# Reshaping a nanobody against an HTH asnC-type domain-containing protein

The target, an HTH asnC-type domain-containing protein: MGLSFLRMEVNKMLRGSVKELDRKIIIQLIRDADQPIVDIAKKVGASRQTVSKKLKKFRKSGMIESHMIRLNPEMFGLDTRAYVFLREVPQDDVRARNEKVINKFSQVYSFRRLFGRYSAILEVLTKDREELTSIVKEIHGLEGVRETETFIVHSTVKDEPKDPFLNILEPK

The starting binder, a nanobody of 115 residues: QVQLQESGGGLVQAGGSLRLSCAASGSTEIASMATWYRQAPGKQREWVATMLKSGAKVYASSVEGRFTLSRDNAKNTVYLQMNSLKPEDTAVYYCNLFIELRHYWGQGTQVTVSS

In silico complex, binder last:
């Protein structure tokens, strides 16, 4: 009784509830997004029509943000990955400008605003360290950028963004 | 020893056009980043546009669609083409070039747009 109620409260804390069928369909998509709808339907115990309708709803509601492929950077000669921390002056107009400018760097594939010592973290993927240095120098030259701190990725031990979602969605 | 020469300002009727130039001398390197700012009397300096080494261009929302950045690397010169000018574009325009980790500023050029 108390444990069952507590599990329901934890689910509410994780941004609402997901229906059992929806949960099963999402798990199948996480495991293999390229599988035919008929195979998803078989695995979740629903009609093909029902699964197709659910998939449209997931995209329309924003539960599924996009369909993407994950590429191996080394196969494309993108051999250098880094995290670049920025410390910027606190003025909103300067930071908004820098957002616009930094978003034009094709080598920057993630840009997150932070509270604390640093105002932002960038994720950067370049061909080599020479290109990384050039990008960091340009970013450091932006108005109001006081400091940059660059961490070159030595190795990637885990890169499994699906795992927190599976943790929530899979039954235990 | 790097020196910037700004030119192309002046008086123009609303709806008119001007082309500002920012030429660098005393450097063998082209700018990795070029930025235009403007300052109207009694106001804070406002960012206008930035061009990156890649050639990517970013504009303030107030000028986007009306202003265009370009460069001539052989002349080490950056241009700001200003079309459909409005009285609120009246300001002193400043060029900033980022060359070899240093910022260089022009003296400013006056742009006046009459209604």
């Amino acid at each position: 009784m108390g444990l069952s109620f507590l599990r329901m409260e934890v689910n509410k804390m994780l941004r609402g509830s997901v229906k059992e069928l929806d949960r099963k369909i999402i798990i199948q998509l996480i495991r293999d997004a390229d599988q035919p709808i008929v195979d998803i339907a078989k695995k979740v115990g629903a009609s093909r029509q029902t699964v197709s309708k659910k998939l449209k709803k997931f995209r329309k509601s924003g539960m599924i943000e996009s369909h993407m492929i994950r590429l191996n950077p080394e196969m494309f000669g993108l051999d250098t990955r880094a995290y670049v921390f920025l410390r910027e002056v606190p003025q909103d107009d300067v930071r908004a400008r820098n957002e616009k400018v930094i978003n034009k760097f094709s080598q920057v594939y993630s840009f997150r605003r932070l509270f604390g010592r640093y105002s932002a973290i960038l994720e950067v993927l370049t061909k080599d360290r020479e290109e990384l240095t050039s990008i960091v120098k340009e970013i450091h030259g932006l108005e109001g950028v006081r400091e940059t701190e660059t961490f070159i990725v030595h190795s990637t031990v885990k890169d499994e963004p699906k795992d927190p979602f599976l943790n929530i969605l899979e039954p235990k | 020893q790097v020196q910037l020469q700004e030119s192309g300002g002046g008086l123009v009727q609303a709806g008119g056009s001007l082309r500002l130039s920012c030429a660098a001398s005393g450097s063998t390197e082209i700018a990795s980043m070029a930025t235009w700012y403007r300052q109207a009397p009694g106001k804070q300096r406002e960012w206008v546009a930035t061009m990156l080494k890649s050639g990517a261009k970013v504009y303030a929302s107030s000028v986007e669609g009306r202003f265009t950045l370009s460069r001539d690397n052989a002349k080490n010169t950056v241009y700001l083409q200003m079309n459909s000018l409005k009285p609120e574009d009246t300001a002193v325009y400043y060029c900033n070039l980022f060359i070899e980790l240093r910022h260089y500023w022009g003296q400013g050029t006056q742009v006046t747009v009459s209604s």

The target site comprised Arg97, Lys100, Val101, Lys104, Ser134, Lys137, Glu138 and Gly141 in helices, and Phe105, Leu142 and Glu143 in loops. The nanobody met it with all three CDR loops and part of its framework. Numbering is sequential along each chain and follows no antibody scheme.

All structures and effects described here were computed, not measured. Each mutant was made from, and compared with, the current lead, which at first was the starting binder.

## 1. Position 50

The first replacement was threonine 50 to asparagine, in CDR2, where the threonine lay against target Val101. This mutant was predicted to lose much of its affinity. It could not be placed reliably on the target. Asparagine lacks threonine's methyl group, and its polar amide was probably a poor neighbour for valine.

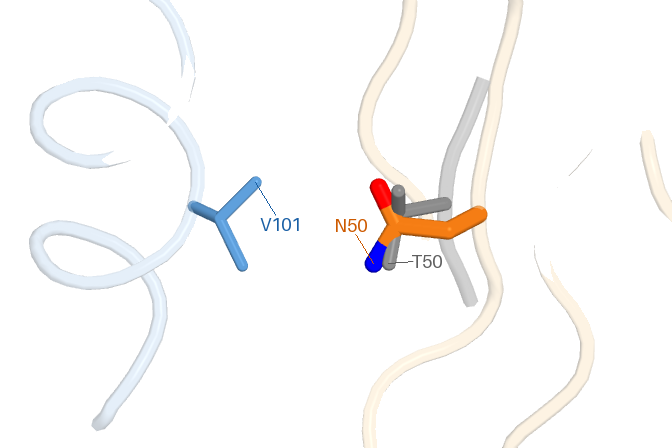
Threonine 50 to asparagine, laid onto the earlier pose beside target Val101, with the old side chain gray, the new one orange and target residues blue. These views use one predicted model apiece and draw its polar contacts as dashes; the discussion ignores those that don't recur across predictions.

## 2. Positions 59 and 98

This mutant combined tyrosine 59 to valine (CDR2) with phenylalanine 98 to serine (CDR3). Tyr59 grazed target Lys100, and Phe98 covered target Gly141. The modelled hold on the target became far looser.

Val59 remained marginal. Ser98 and binder Ser32 hydrogen-bonded to target Glu138, and binder Met33 shifted from Gly141 to Phe105, but packing was lost at target Val101 and Glu143. The new polar bonds apparently could not make up for this.

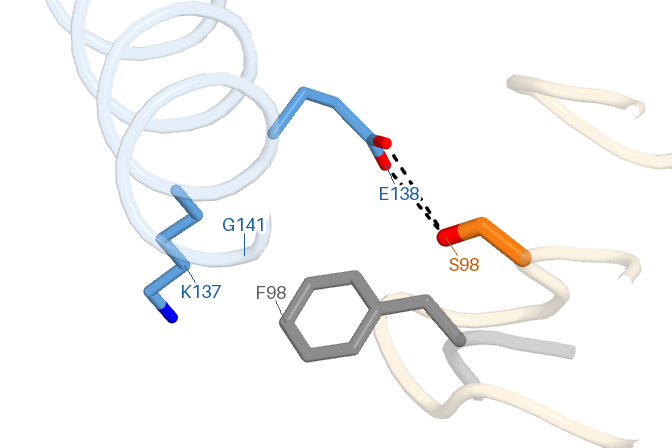
Phenylalanine 98 to serine, with target Lys137, Glu138 and Gly141.

## 3. Position 53

Next came lysine 53 to arginine, at a CDR2 position that made a backbone hydrogen bond to target Glu138. By prediction, this left the binder holding on about as tightly, and the lead was unchanged. Arg53 only brushed Glu138, while binder Ser32 settled against that residue, perhaps compensating.

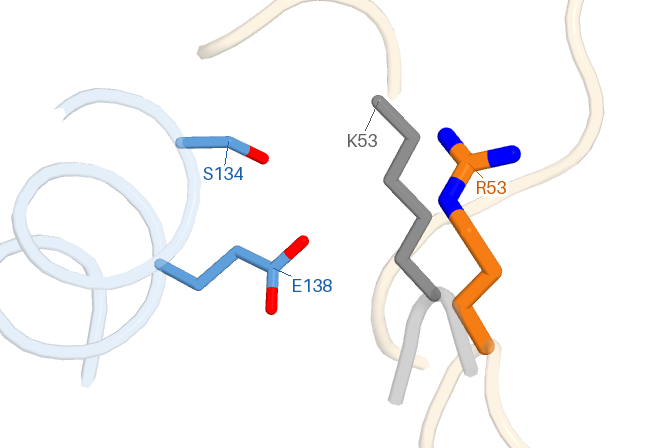
Lysine 53 to arginine, with target Ser134 and Glu138.

## 4. Positions 58 and 103

The replacements were valine 58 to leucine (CDR2) and histidine 103 to arginine (CDR3). Val58 nestled among target Lys100, Val101 and Lys104; His103 rested on target Gly141 and hydrogen-bonded to its backbone. What followed was a severe impairment of computed binding. No dependable pose emerged. Either larger side chain may have crowded its site.

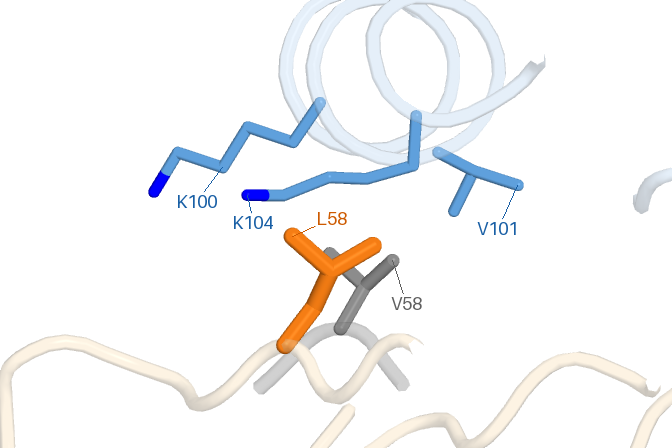
Valine 58 to leucine, with target Lys100, Val101 and Lys104.

## 5. Positions 57 and 98

Lysine 57 to tyrosine, at a CDR2 position skimming target Lys104, accompanied phenylalanine 98 to leucine, over target Gly141. The binder showed a large predicted loss in affinity relative to the current lead.

Tyr57 stayed peripheral, and Leu98 hardly reached target Glu138 or Gly141. Binder Ser32 gained contact with Glu138, but Met33 left Gly141 and Lys53 lost its hydrogen bond. Glycine exposes a flat patch of backbone, which a ring may cover better than a branched chain.

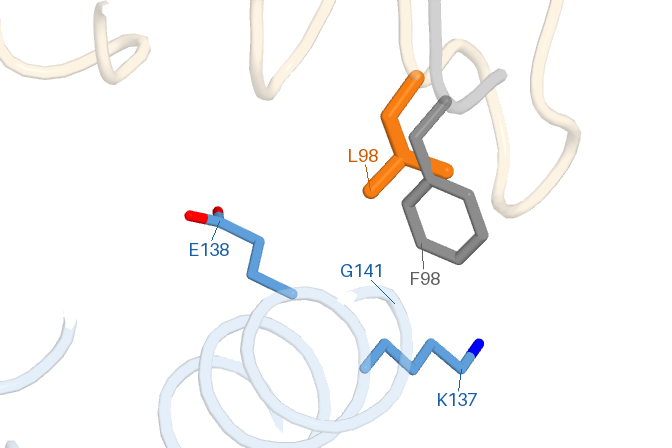
Phenylalanine 98 to leucine, with target Lys137, Glu138 and Gly141.

## 6. Position 53

The backbone hydrogen-bond partner of target Glu138 was changed again, lysine 53 to histidine. This mutant was predicted to keep about the same affinity, and was not adopted. His53 preserved the bond, suggesting that the backbone mattered more here than a positive side chain.

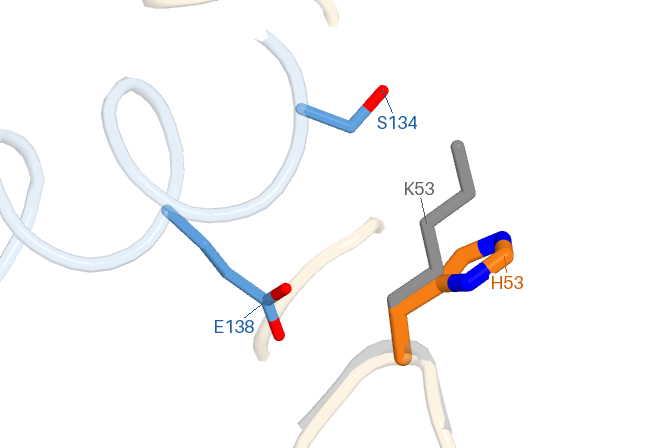
Lysine 53 to histidine, with target Ser134 and Glu138.

## 7. Positions 58 and 59

Valine 58 to leucine was paired with tyrosine 59 to glycine. The valine contacted target Lys100, Val101 and Lys104, and the tyrosine lightly touched Lys100. In the model, the binder's grip was much looser.

Leu58 kept the same partners, but Gly59 had none that lasted. Binder Tyr37, Trp47 and Thr50 lost their packing on target Glu143, Lys100 and Val101, respectively. The leucine may have propped the surfaces apart, or the glycine may have slackened the strand.

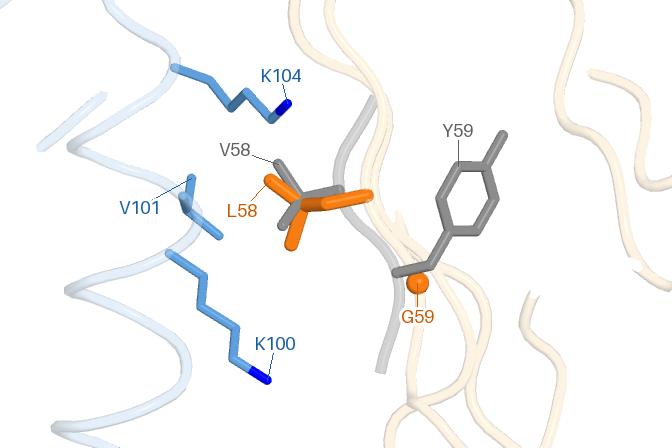
Valine 58 to leucine and tyrosine 59 to glycine, with target Lys100, Val101 and Lys104.

## 8. Positions 56 and 98

This mutant carried alanine 56 to valine, in CDR2 at the fringe of target Lys104, and phenylalanine 98 to isoleucine, over target Gly141. The pair probably left the binder binding far less tightly, according to the prediction. The pose was too uncertain for contacts to explain why.

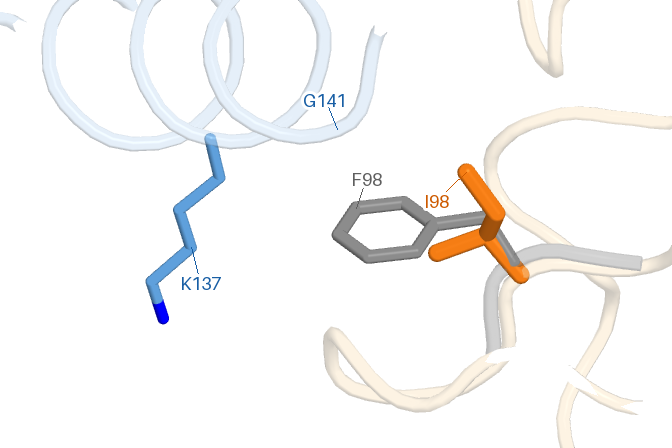
Phenylalanine 98 to isoleucine, with target Lys137 and Gly141.

## 9. Positions 56 and 103

Alanine 56 to valine, near target Lys104, was now joined by histidine 103 to lysine, at the hydrogen bond to target Gly141. The expected consequence for binding was a large impairment. Again there was no trustworthy pose. Flexible lysine may be a poor substitute for a compact ring, though Val56 could equally have been responsible.

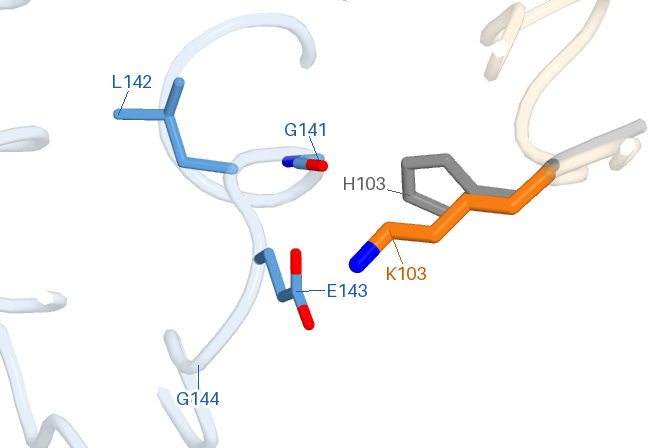
Histidine 103 to lysine, with target Gly141, Leu142, Glu143 and Gly144.

## 10. Positions 52 and 57

Both replacements lay in CDR2: leucine 52 to alanine and lysine 57 to histidine. Leu52 pressed on target Val101 and Phe105, while Lys57 skimmed target Lys104. Predicted affinity was roughly on a par with the current lead, which stayed in place.

Ala52 retained only Phe105, and His57 remained marginal. Binder Lys53 and His103 lost their hydrogen bonds and Trp47 left target Lys100, but binder Ser32 gained target Lys137 and Glu138, and Met33 also reached Glu138. Gains and losses seem to have cancelled.

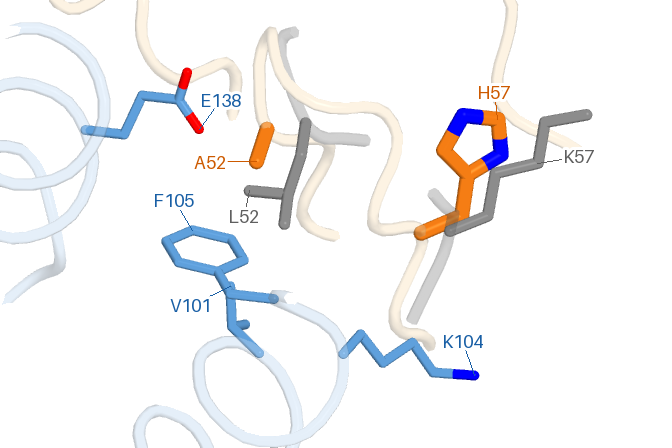
Leucine 52 to alanine and lysine 57 to histidine, with target Val101, Lys104, Phe105 and Glu138.

## 11. Positions 98 and 101

CDR3 received phenylalanine 98 to histidine and leucine 101 to phenylalanine. The original residues lay on target Gly141 and Lys137, respectively. This mutant was computed to lose affinity.

Phe101 still met Lys137, but His98 leaned on target Glu138 instead of Gly141. Binder Met33 also left Gly141, Leu52 left target Val101, and Lys53 lost its hydrogen bond. A smaller, polar ring may not have sufficed to cover the glycine.

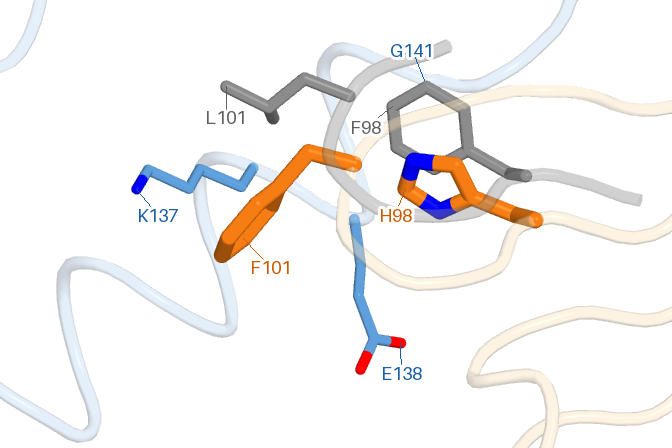
Phenylalanine 98 to histidine and leucine 101 to phenylalanine, with target Lys137, Glu138 and Gly141.

## 12. Positions 56 and 101

Alanine 56 to leucine, beside target Lys104, came with leucine 101 to aspartate, against target Lys137. The predicted hold on the target was far looser.

Leu56 did pack against Lys104, but Asp101 scarcely touched Lys137 and formed no salt bridge, while binder Thr50 lost target Val101. The lysine's hydrocarbon stem may favor a nonpolar partner, although the two replacements were not separated.

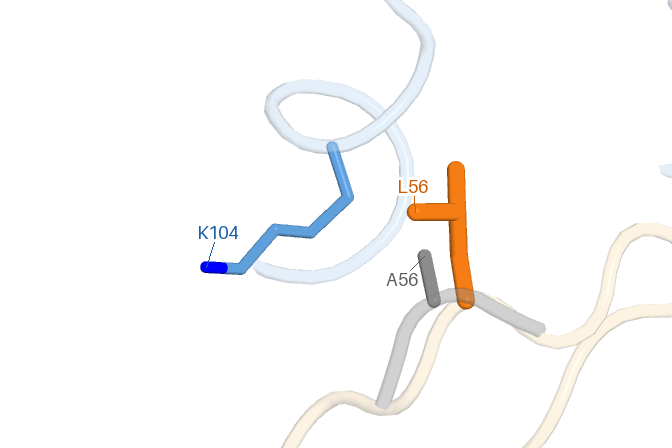
Alanine 56 to leucine, with target Lys104.

## 13. Position 33

The replacement was methionine 33 to leucine, in CDR1, where the methionine rested on target Gly141 and Leu142. The model suggested that this left the binder binding more tightly, and the mutant became the current lead.

Leu33 kept both contacts and added target Glu138. Leucine is similarly hydrophobic but branched and less flexible, so it probably filled this spot more snugly.

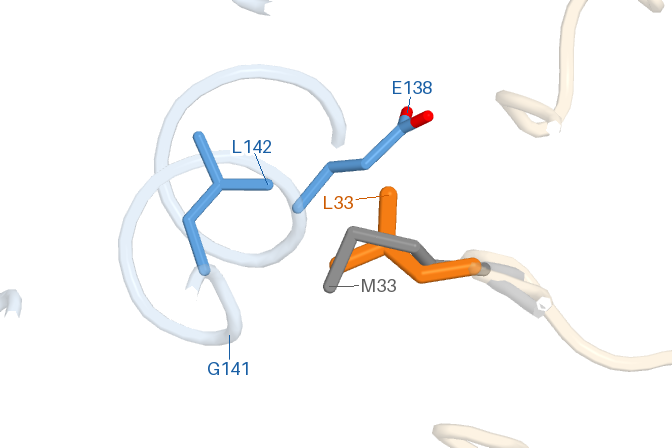
Methionine 33 to leucine, with target Glu138, Gly141 and Leu142.

## 14. Position 53

Lysine 53 to arginine was repeated with Leu33 present, the lysine still making its backbone hydrogen bond to target Glu138. There was little net effect on computed binding, so Lys53 stayed. This time arginine kept the bond, consistent with a position tolerant of different side chains.

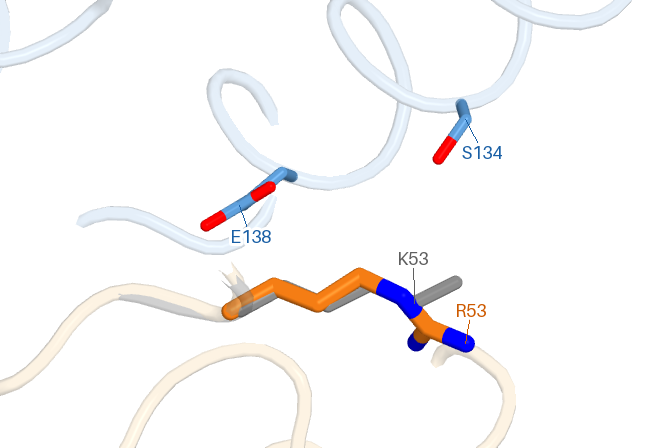
Lysine 53 to arginine, with target Ser134 and Glu138.

## 15. Positions 57 and 58

This mutant combined lysine 57 to serine with valine 58 to alanine. Lys57 skimmed target Lys104, and Val58 sat among target Lys100, Val101 and Lys104. The binder showed a predicted gain in affinity over the current lead, and both replacements were carried forward.

Ser57 remained peripheral, Ala58 kept the valine's partners, and binder Trp47 newly reached target Val101. Less bulk may have allowed a closer approach, and removing a positive charge near target lysines may also have helped. Neither replacement could be credited alone.

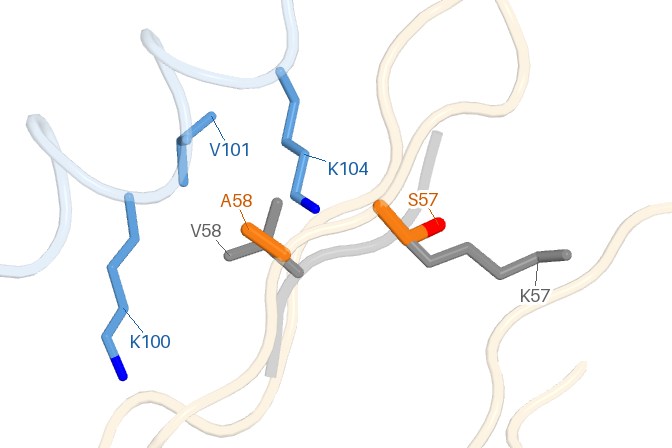
Valine 58 to alanine and lysine 57 to serine, with target Lys100, Val101 and Lys104.

## 16. Positions 57 and 98

Serine 57 to asparagine, at the edge of target Lys104, was paired with phenylalanine 98 to serine, over target Gly141. The mutant lost affinity in the prediction.

Asn57 and Ser98 only grazed those residues. Binder Leu33 lost target Glu138, and Trp47 lost target Val101. Removing the ring plausibly unsettled the surrounding packing.

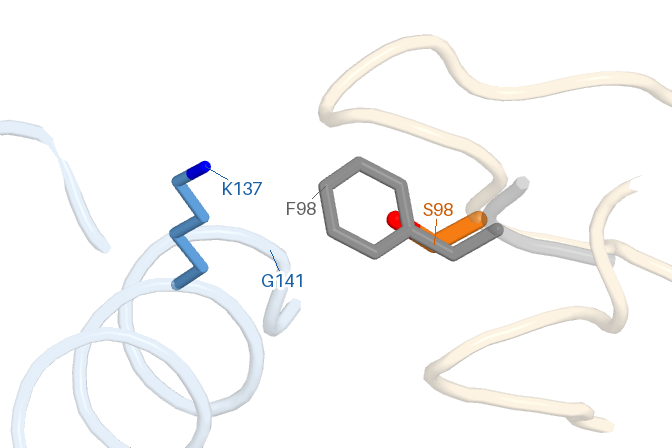
Phenylalanine 98 to serine, with target Lys137 and Gly141.

## 17. Positions 52 and 56

The replacements were leucine 52 to valine and alanine 56 to glycine. In the current lead, Leu52 lay against target Lys104 and Phe105, and Ala56 brushed Lys104. The computed hold on the target was looser.

Gly56 formed a backbone-to-backbone hydrogen bond with Lys104, but Val52 kept only Phe105. Binder Leu33 and Lys53 lost their links to target Glu138, and Trp47 left target Val101. Since alanine at 52 had been tolerated in another pairing, lost bulk alone seems an insufficient explanation; the loop may have shifted.

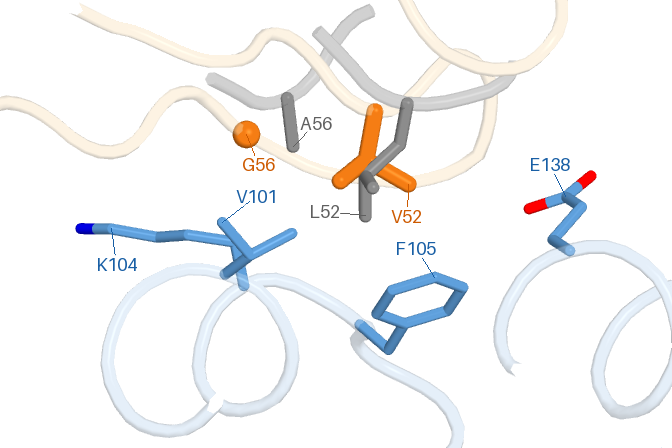
Leucine 52 to valine and alanine 56 to glycine, with target Val101, Lys104, Phe105 and Glu138.

## The resulting design

The best design was mutant 15, carrying methionine 33 to leucine, lysine 57 to serine and valine 58 to alanine: QVQLQESGGGLVQAGGSLRLSCAASGSTEIASLATWYRQAPGKQREWVATMLKSGASAYASSVEGRFTLSRDNAKNTVYLQMNSLKPEDTAVYYCNLFIELRHYWGQGTQVTVSS

It was predicted to bind far better than the starting binder, with a confidently modelled interface that also included hydrogen bonds to target Lys100 from binder Tyr59 (through backbone) and Ser61.

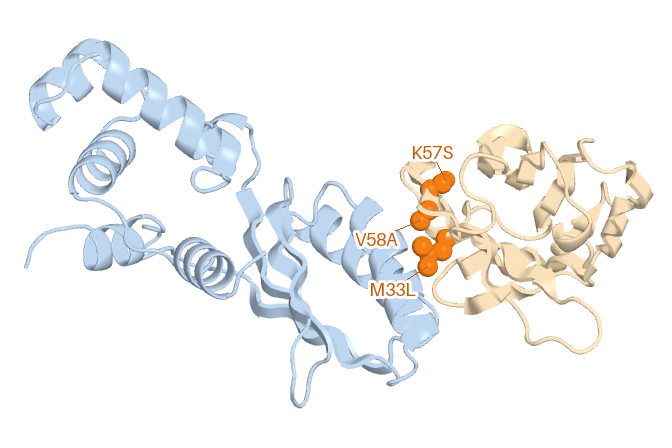
The whole final complex, with the target pale blue, the binder pale orange and side chains that differ from the start as orange spheres.

## What the predictions favor at this site

Around target Gly141, the predictions favored close packing by the binder's leucine at 33, phenylalanine at 98 and hydrogen-bonding histidine at 103, with Leu101 against target Lys137. Every mutant altering 98, 101 or 103 fared worse, though each carried another replacement too.

Around target Val101, they favored threonine over asparagine at binder position 50, and small residues at 57 and 58, alongside Trp47 and Leu52. Framework Tyr37 and Arg45, never varied, supplied a hydrogen bond and a salt bridge to target Glu143. Position 53 accepted lysine, arginine or histidine.

The changes to avoid, on this evidence, were extra bulk at 56 or 58, long basic side chains at 103, and trading nonpolar packing for an isolated hydrogen bond or a nominally complementary charge.